Side-chain changes in a nanobody directed at VapC

The site on the tRNA(fMet)-specific endonuclease VapC from Aurantimicrobium posed a problem of mixed chemistry. Its largely helical surface set leucine, isoleucine and methionine among charged and amide groups, so a binder had to cover hydrocarbon while compensating any polar atoms it cut off from water. All structures and effects on binding described here were computed, and none was tested experimentally.

Target sequence: MGYLFDTNILIHLDRHGDMKLAERIQDVLPSSGISAIAVMEMYYGVARSTRVETNLVKTQSLLSIIPIFEFTAADAYETGMLRAELARAGTPVGPFDVCIAGQARARKLTLVTANSREFERVPGLKVENWLVS

Starting nanobody sequence: EVQLLESGGGEVQPGGSLRLSCAASGFTLSDYDNSWYRQAPGKQREWVSVIRKNGETRYAESVKGRFTISRDNAKNTLYLQMSSLRAEDTAVYYCTSHPNVLRAILLGEGYWGQGTLVTVKP

Predicted complex (target, then binder):
């Protein structure tokens, strides 16, 4: 059983130094990882930060520990199907979020996110929020 | 009490090899994640490699394929085998021990040795 972490889980870990979250993440590697879509969002945050060089080194070090899951054609197929399903249901999800959700569903991974409410309506997707007790 | 003592640093030619050692005392090294960090003059300290308590190893991209981390549990000692050394590898190398490498990278937490200098001649 594997997990797909979204960006906000790793941002929380960085900002709060949550020991229990860090241990939980480590315990499920390497079968778990972060989407390349979320990595893009992390580097965007680095590029906009006031301490670009410092944050880049830290982000690169972190991503040497946590596997990056490439966004494949199979992930794209599932994402397209999911996007249509959500449009028909009147419950659209943001363009990057739908890619991450589609990848998790395509690979039968559990999505770990701080925003579980937004993803709960995604059919066929297990969602967990590791930031709540 | 609790100590991490690095050794094996020195001067080396480009393309050369060194083996760094870090003897731990006062605690069991394999109960923790153990890392090497380095700090070049005028640069920020950077993570180099980890061996996790479960034995899994990871490397910074800049050293992958050239450096090998290992741990001898019987001797309670951490090693870094460095090969194909380049001028940019010149730094003080620090042995560290920490409960969790993700937290160590993010927050700088853990026990730290005093460091051993590696100089790769230009």

Residues were numbered sequentially along each chain, without an antibody scheme. The binder initially met the target through its framework and its three complementarity-determining loops, CDR1 to CDR3. A script applied each set of changes to the best design so far, which also served as the comparison.

1. The first design carried Asn100His/Leu107Lys in CDR3. Binder Asn100 had hydrogen-bonded to the backbone of target Ala22, and Leu107 had rested against target Gly17. All told, the variant was predicted to bind more weakly, and the starting design was retained. His100 lay against target Glu23 and Gln26, while Lys107 added target Met19. Losing the Ala22 bond may have outweighed the gains, which included a salt bridge from binder Arg103 to target Glu23.

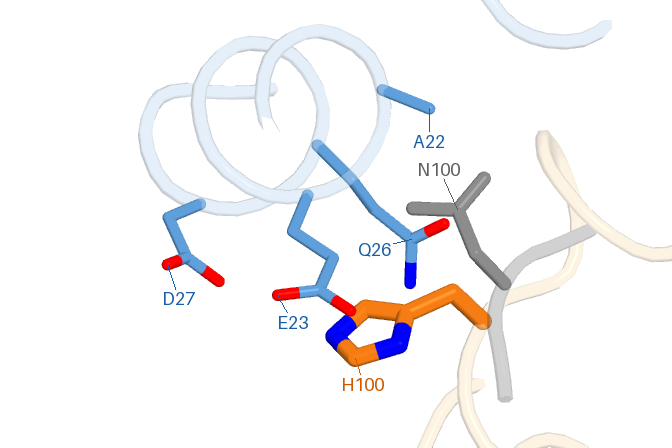
Asn100His, with the old side chain in gray, the new in orange, and target Ala22, Glu23 and Gln26 in blue. Throughout, dashed lines are the polar contacts of just the one model drawn; the discussion ignores those that don't recur across predictions.

2. Arg58Tyr replaced a CDR2 arginine that lay against target Ile65. There was reason to expect stronger binding, and the change was carried forward. Tyr58 kept that contact, although binder Ile105 lost its own with Ile65. An aromatic ring probably suited this nonpolar neighbor better than a flexible, charged chain.

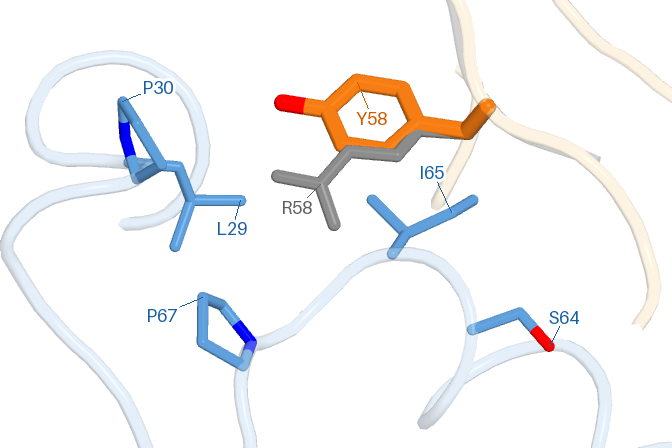
Arg58Tyr beside target Leu29, Pro30, Ser64 and Ile65.

3. Glu56Ala/Arg103Ile removed two charges. Glu56 in CDR2 had only grazed target Leu29 and Pro30, whereas Arg103 in CDR3 had hydrogen-bonded to the target's Gly17 backbone and touched Met19 and Ala22. Tighter binding was computed for the pair, and both were kept. Ala56 made no lasting contact, while Ile103 nestled among target Leu13, Gly17, Met19 and Ala22. Nonpolar burial plausibly repaid the hydrogen bonds lost here and at binder Asn100 and Val101, though the two changes were not separated.

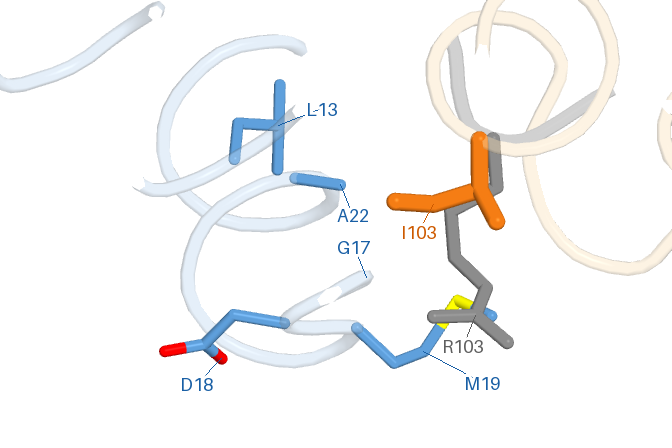
Arg103Ile among target Leu13, Gly17, Met19 and Ala22.

4. Asp33Tyr/Arg52Asn altered two partners of target Gln26: Asp33 in CDR1 had hydrogen-bonded to its side chain, and Arg52 in CDR2 to its backbone. This form was predicted to grip the target far less tightly and was discarded. No reliable binding geometry emerged, so disruption of the bonds to Gln26 could only be suspected.

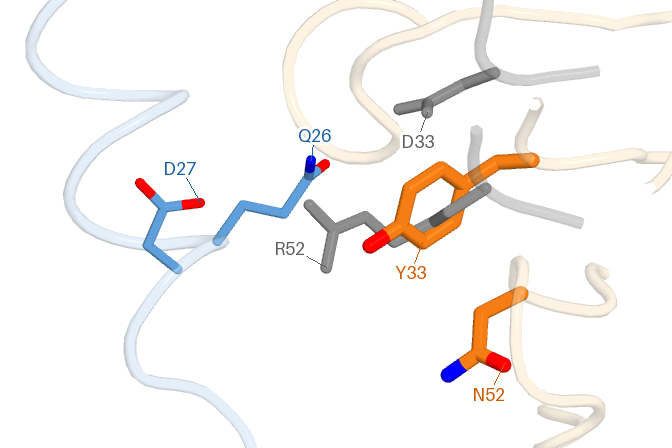
Asp33Tyr/Arg52Asn near target Gln26 and Asp27.

5. Asp33Gly/Arg52Tyr changed the same partners of target Gln26, this time placing the ring in CDR2. With these changes, the modeled association seemed to deteriorate sharply, and neither was kept. The binder could not be placed with confidence. Glycine offered nothing in place of the carboxylate, and tyrosine may have fitted poorly.

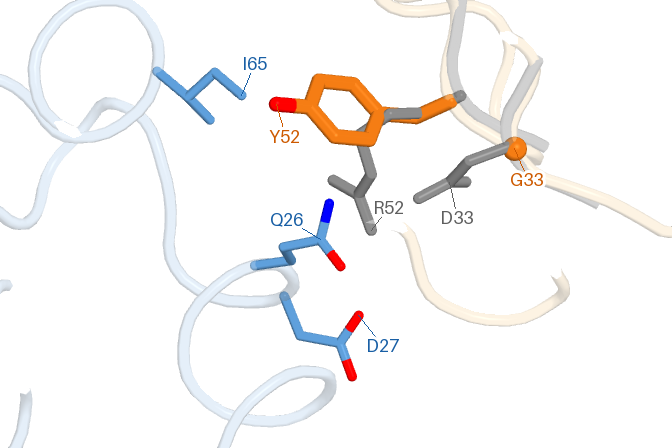
Asp33Gly/Arg52Tyr laid onto the earlier design's pose, with target Gln26, Asp27 and Ile65.

6. Tyr58Val/Ile105Tyr shrank the CDR2 residue lying on target Ile65 and enlarged the CDR3 residue lying on target Ser61. All told, the variant was expected to bind much more weakly and was set aside. Its position on the target was uncertain. Valine may have fallen short of Ile65, or tyrosine may have crowded the helix.

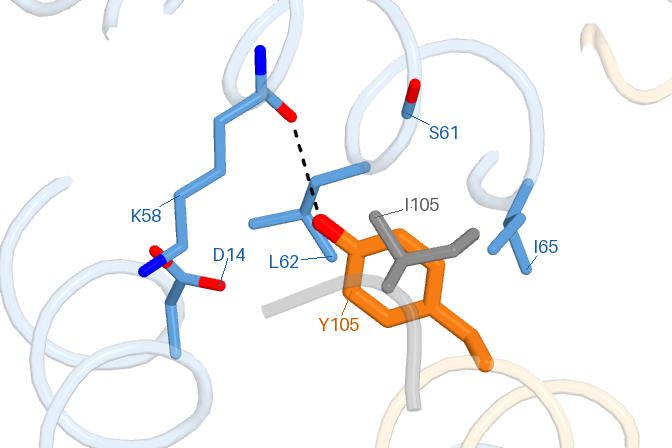
Ile105Tyr beside target Lys58, Ser61, Leu62 and Ile65.

7. Asn100Leu/Ile103Asn reversed a polar and nonpolar pairing in CDR3. Both original residues had touched target Met19 and Ala22, with Asn100 also hydrogen-bonding to Gln26 and Ile103 reaching Leu13 and Gly17. There was reason to expect far weaker binding, and the pair was dropped. No dependable complex was obtained, but removing a hydrogen bond and placing an amide against hydrocarbon could both have been costly.

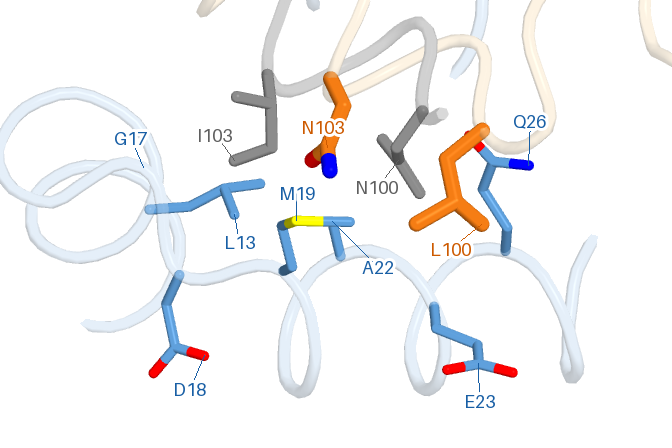
Asn100Leu/Ile103Asn with target Leu13, Met19, Ala22 and Gln26.

8. Leu102Phe enlarged a CDR3 residue seated among target Leu13, Ile25, Gln26, Leu62 and Ile65. Weaker binding was computed for this change, so leucine stayed. The ring reached target Ala22 and Ile66 but gave up Leu13, which suggested that this hollow suited a branched chain better than a flat ring.

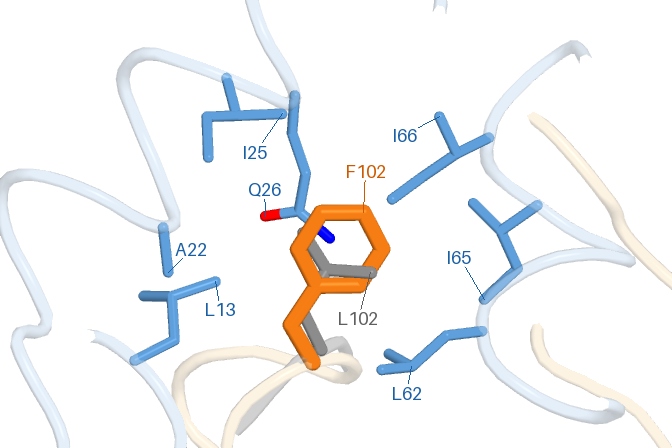
Leu102Phe among target Leu13, Ile25, Leu62, Ile65 and Ile66.

9. Ile103Trp put an indole where isoleucine had met target Leu13, Gly17, Met19 and Ala22. This form was predicted to grip far less tightly and was not retained. Trp103 hydrogen-bonded to the Gly17 backbone but lost Leu13 and Ala22, and binder Leu102 also parted from Leu13. Its bulk apparently disturbed the loop's packing, a cost that hydrogen bonds regained by binder Asn100 and Val101 did not offset.

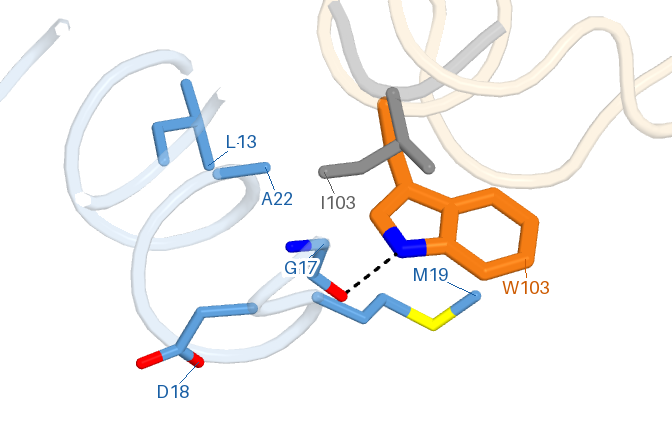
Ile103Trp beside target Leu13, Gly17, Met19 and Ala22.

10. Asp33Leu/Leu106Phe replaced the CDR1 partner of target Gln26 and a CDR3 leucine that touched target Leu13, Asp14 and Lys58, bonding to the last through its own backbone. With this pair, the modeled association seemed to deteriorate greatly, and it was discarded. Without a trustworthy structure, the missing carboxylate and the added bulk both remained possible causes.

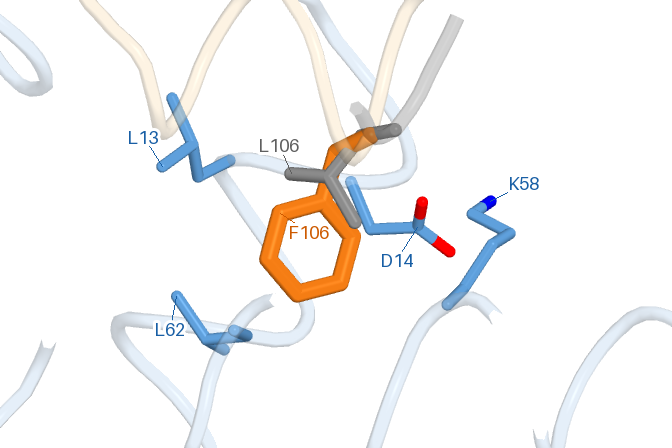
Leu106Phe near target Leu13, Asp14, Lys58 and Leu62.

11. Leu106Asn/Leu107Gln turned two CDR3 leucines into amides. The first had lain against target Leu13, Asp14 and Lys58, and the second had merely brushed Asp14 and Gly17. All told, the variant was predicted to bind far more weakly, and both leucines stayed. Asn106 hydrogen-bonded to the Asp14 side chain and Gln107 to its backbone, but position 106 lost Leu13 and its bond to Lys58. The new polar contacts probably could not replace leucine's burial there.

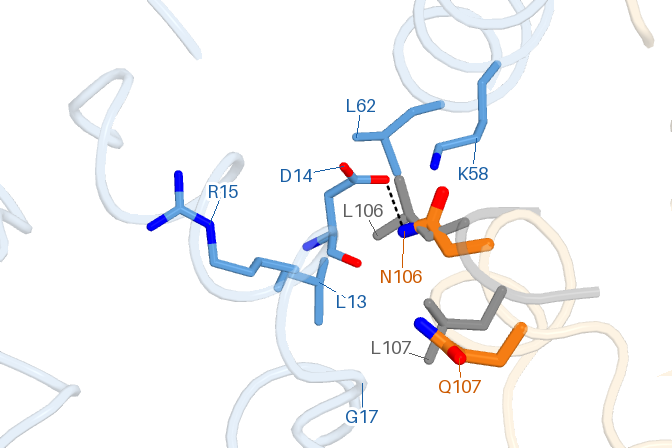
Leu106Asn/Leu107Gln with target Leu13, Asp14, Gly17 and Lys58.

12. Ile103Tyr/Leu106Phe introduced rings at two CDR3 positions that shared target Leu13 as a partner. There was reason to expect much weaker binding, and neither change was adopted. Phe106 still touched Leu13, but Tyr103 met only target Gly17, Asp18 and Met19, and binder Leu102 lost target Leu13 and Leu62. The rings may thus have unseated the neighboring leucine.

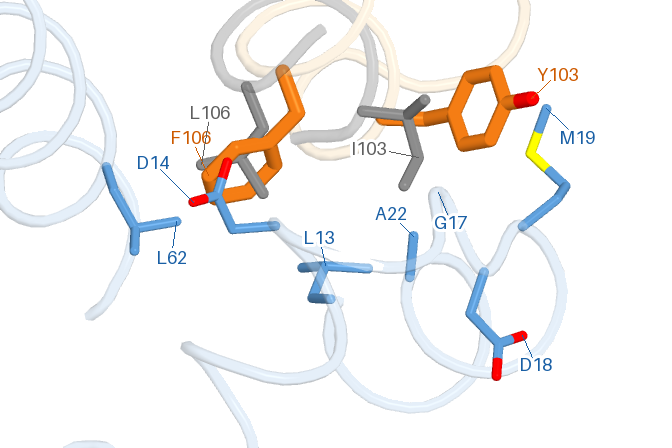
Ile103Tyr/Leu106Phe among target Leu13, Asp14, Met19 and Leu62.

13. Arg52His/Tyr58Met changed the CDR2 residues that bonded to the backbone of target Gln26 and covered target Ile65, respectively. Far weaker binding was computed, and the pair was dropped. His52 still hydrogen-bonded to Gln26 and Met58 still touched Ile65, so the contacts did not explain the decline. Loss of the previously favorable tyrosine was one possibility.

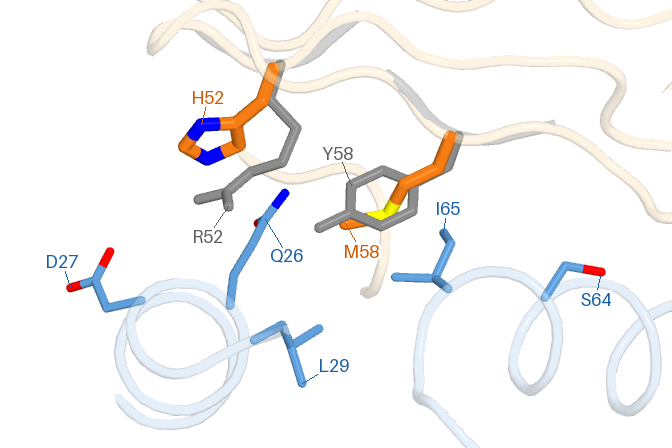
Arg52His/Tyr58Met near target Gln26, Leu29 and Ile65.

14. Asp33Asn/Asn100Leu altered the CDR1 and CDR3 side chains that hydrogen-bonded to target Gln26. This form was expected to grip much less tightly and was set aside. No convincing bound arrangement was found. Leucine could not supply the side-chain bond, and asparagine may have been a poorer acceptor than aspartate.

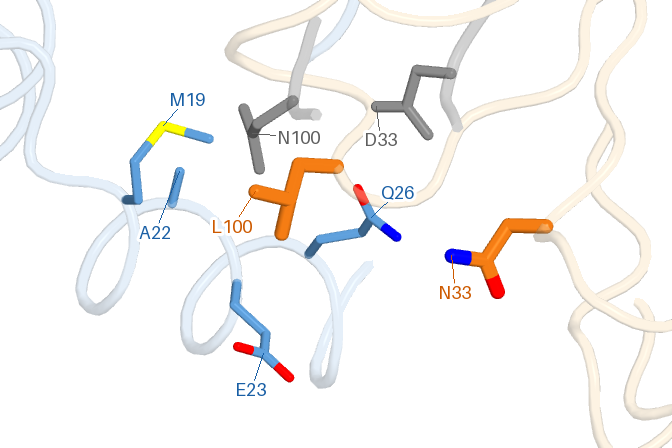
Asp33Asn/Asn100Leu with target Met19, Ala22 and Gln26.

15. Ile103Leu moved the branch point of the side chain lying on target Leu13, Gly17, Met19 and Ala22. With this change, the predicted association seemed to hold at about the same level, and isoleucine was retained. Leu103 met the same residues, and binder Asn100 regained its bond to the Ala22 backbone. Size and aliphatic character apparently mattered more than exact branching.

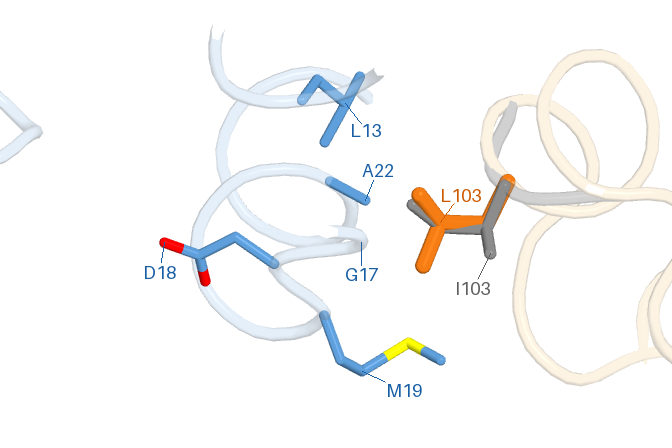
Ile103Leu among target Leu13, Gly17, Met19 and Ala22.

16. Arg52Thr/Leu107His shortened the CDR2 residue bonded to the backbone of target Gln26 and replaced the CDR3 leucine that skimmed target Asp14 and Gly17. All told, the variant was predicted to bind more strongly, and both changes were kept. Thr52 scarcely reached Gln26, whereas His107 hydrogen-bonded to the Asp14 backbone and lay against Gly17. Binder Gln44 also gained contact with target Val57. The new bond may have helped, as may shedding a flexible charge, but neither change was examined alone.

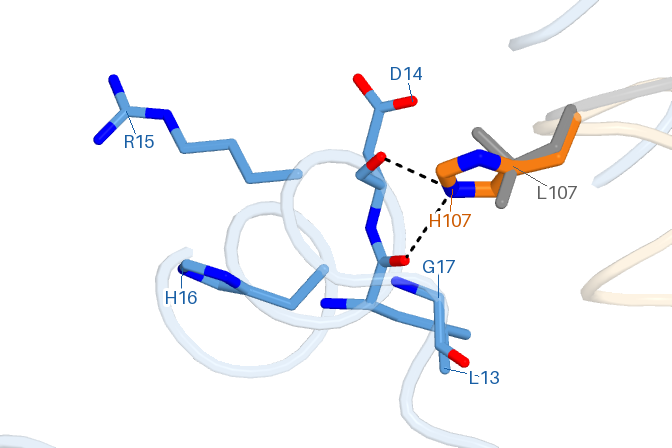
Leu107His beside target Asp14, Arg15, His16 and Gly17.

The best design overall was this last one, which carried Arg52Thr/Glu56Ala/Arg58Tyr/Arg103Ile/Leu107His. Its interface was modeled with confidence, and its predicted binding was far stronger than that of the starting nanobody.

Final sequence: EVQLLESGGGEVQPGGSLRLSCAASGFTLSDYDNSWYRQAPGKQREWVSVITKNGATYYAESVKGRFTISRDNAKNTLYLQMSSLRAEDTAVYYCTSHPNVLIAILHGEGYWGQGTLVTVKP

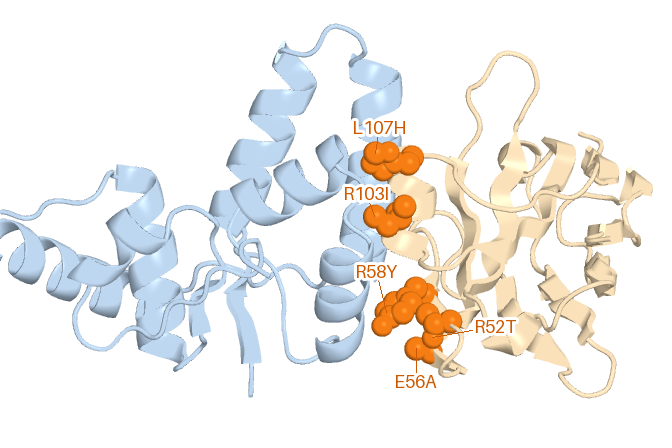
The whole final complex, with the target in pale blue, the binder in pale orange and the side chains that differ from the start as orange spheres.

The predictions favored a binder with an aliphatic CDR3 core, in which Leu102, Ile103 and Leu106 converged on target Leu13. Position 103 accepted leucine as well as isoleucine, and Tyr58 was preferred to arginine beside target Ile65, which binder Trp47 and Val101 also covered. Around this core, the favored design used polar side chains: Asp33 and Asn100 bonded to target Gln26, His107 to the backbone of target Asp14, and the unvaried framework residue Gln44 to target Thr54. Every design that replaced Asp33 or Asn100 fared worse, although always with a second change present, whereas Arg52 could give way to threonine alongside His107.

The predictions argued against aromatic bulk at binder positions 102 and 103 and, on the weaker evidence of paired changes, against rings at 105 and 106 or amides at 103 and 106. Above all, they disfavored hydrogen bonds gained at the expense of close nonpolar packing around target Leu13.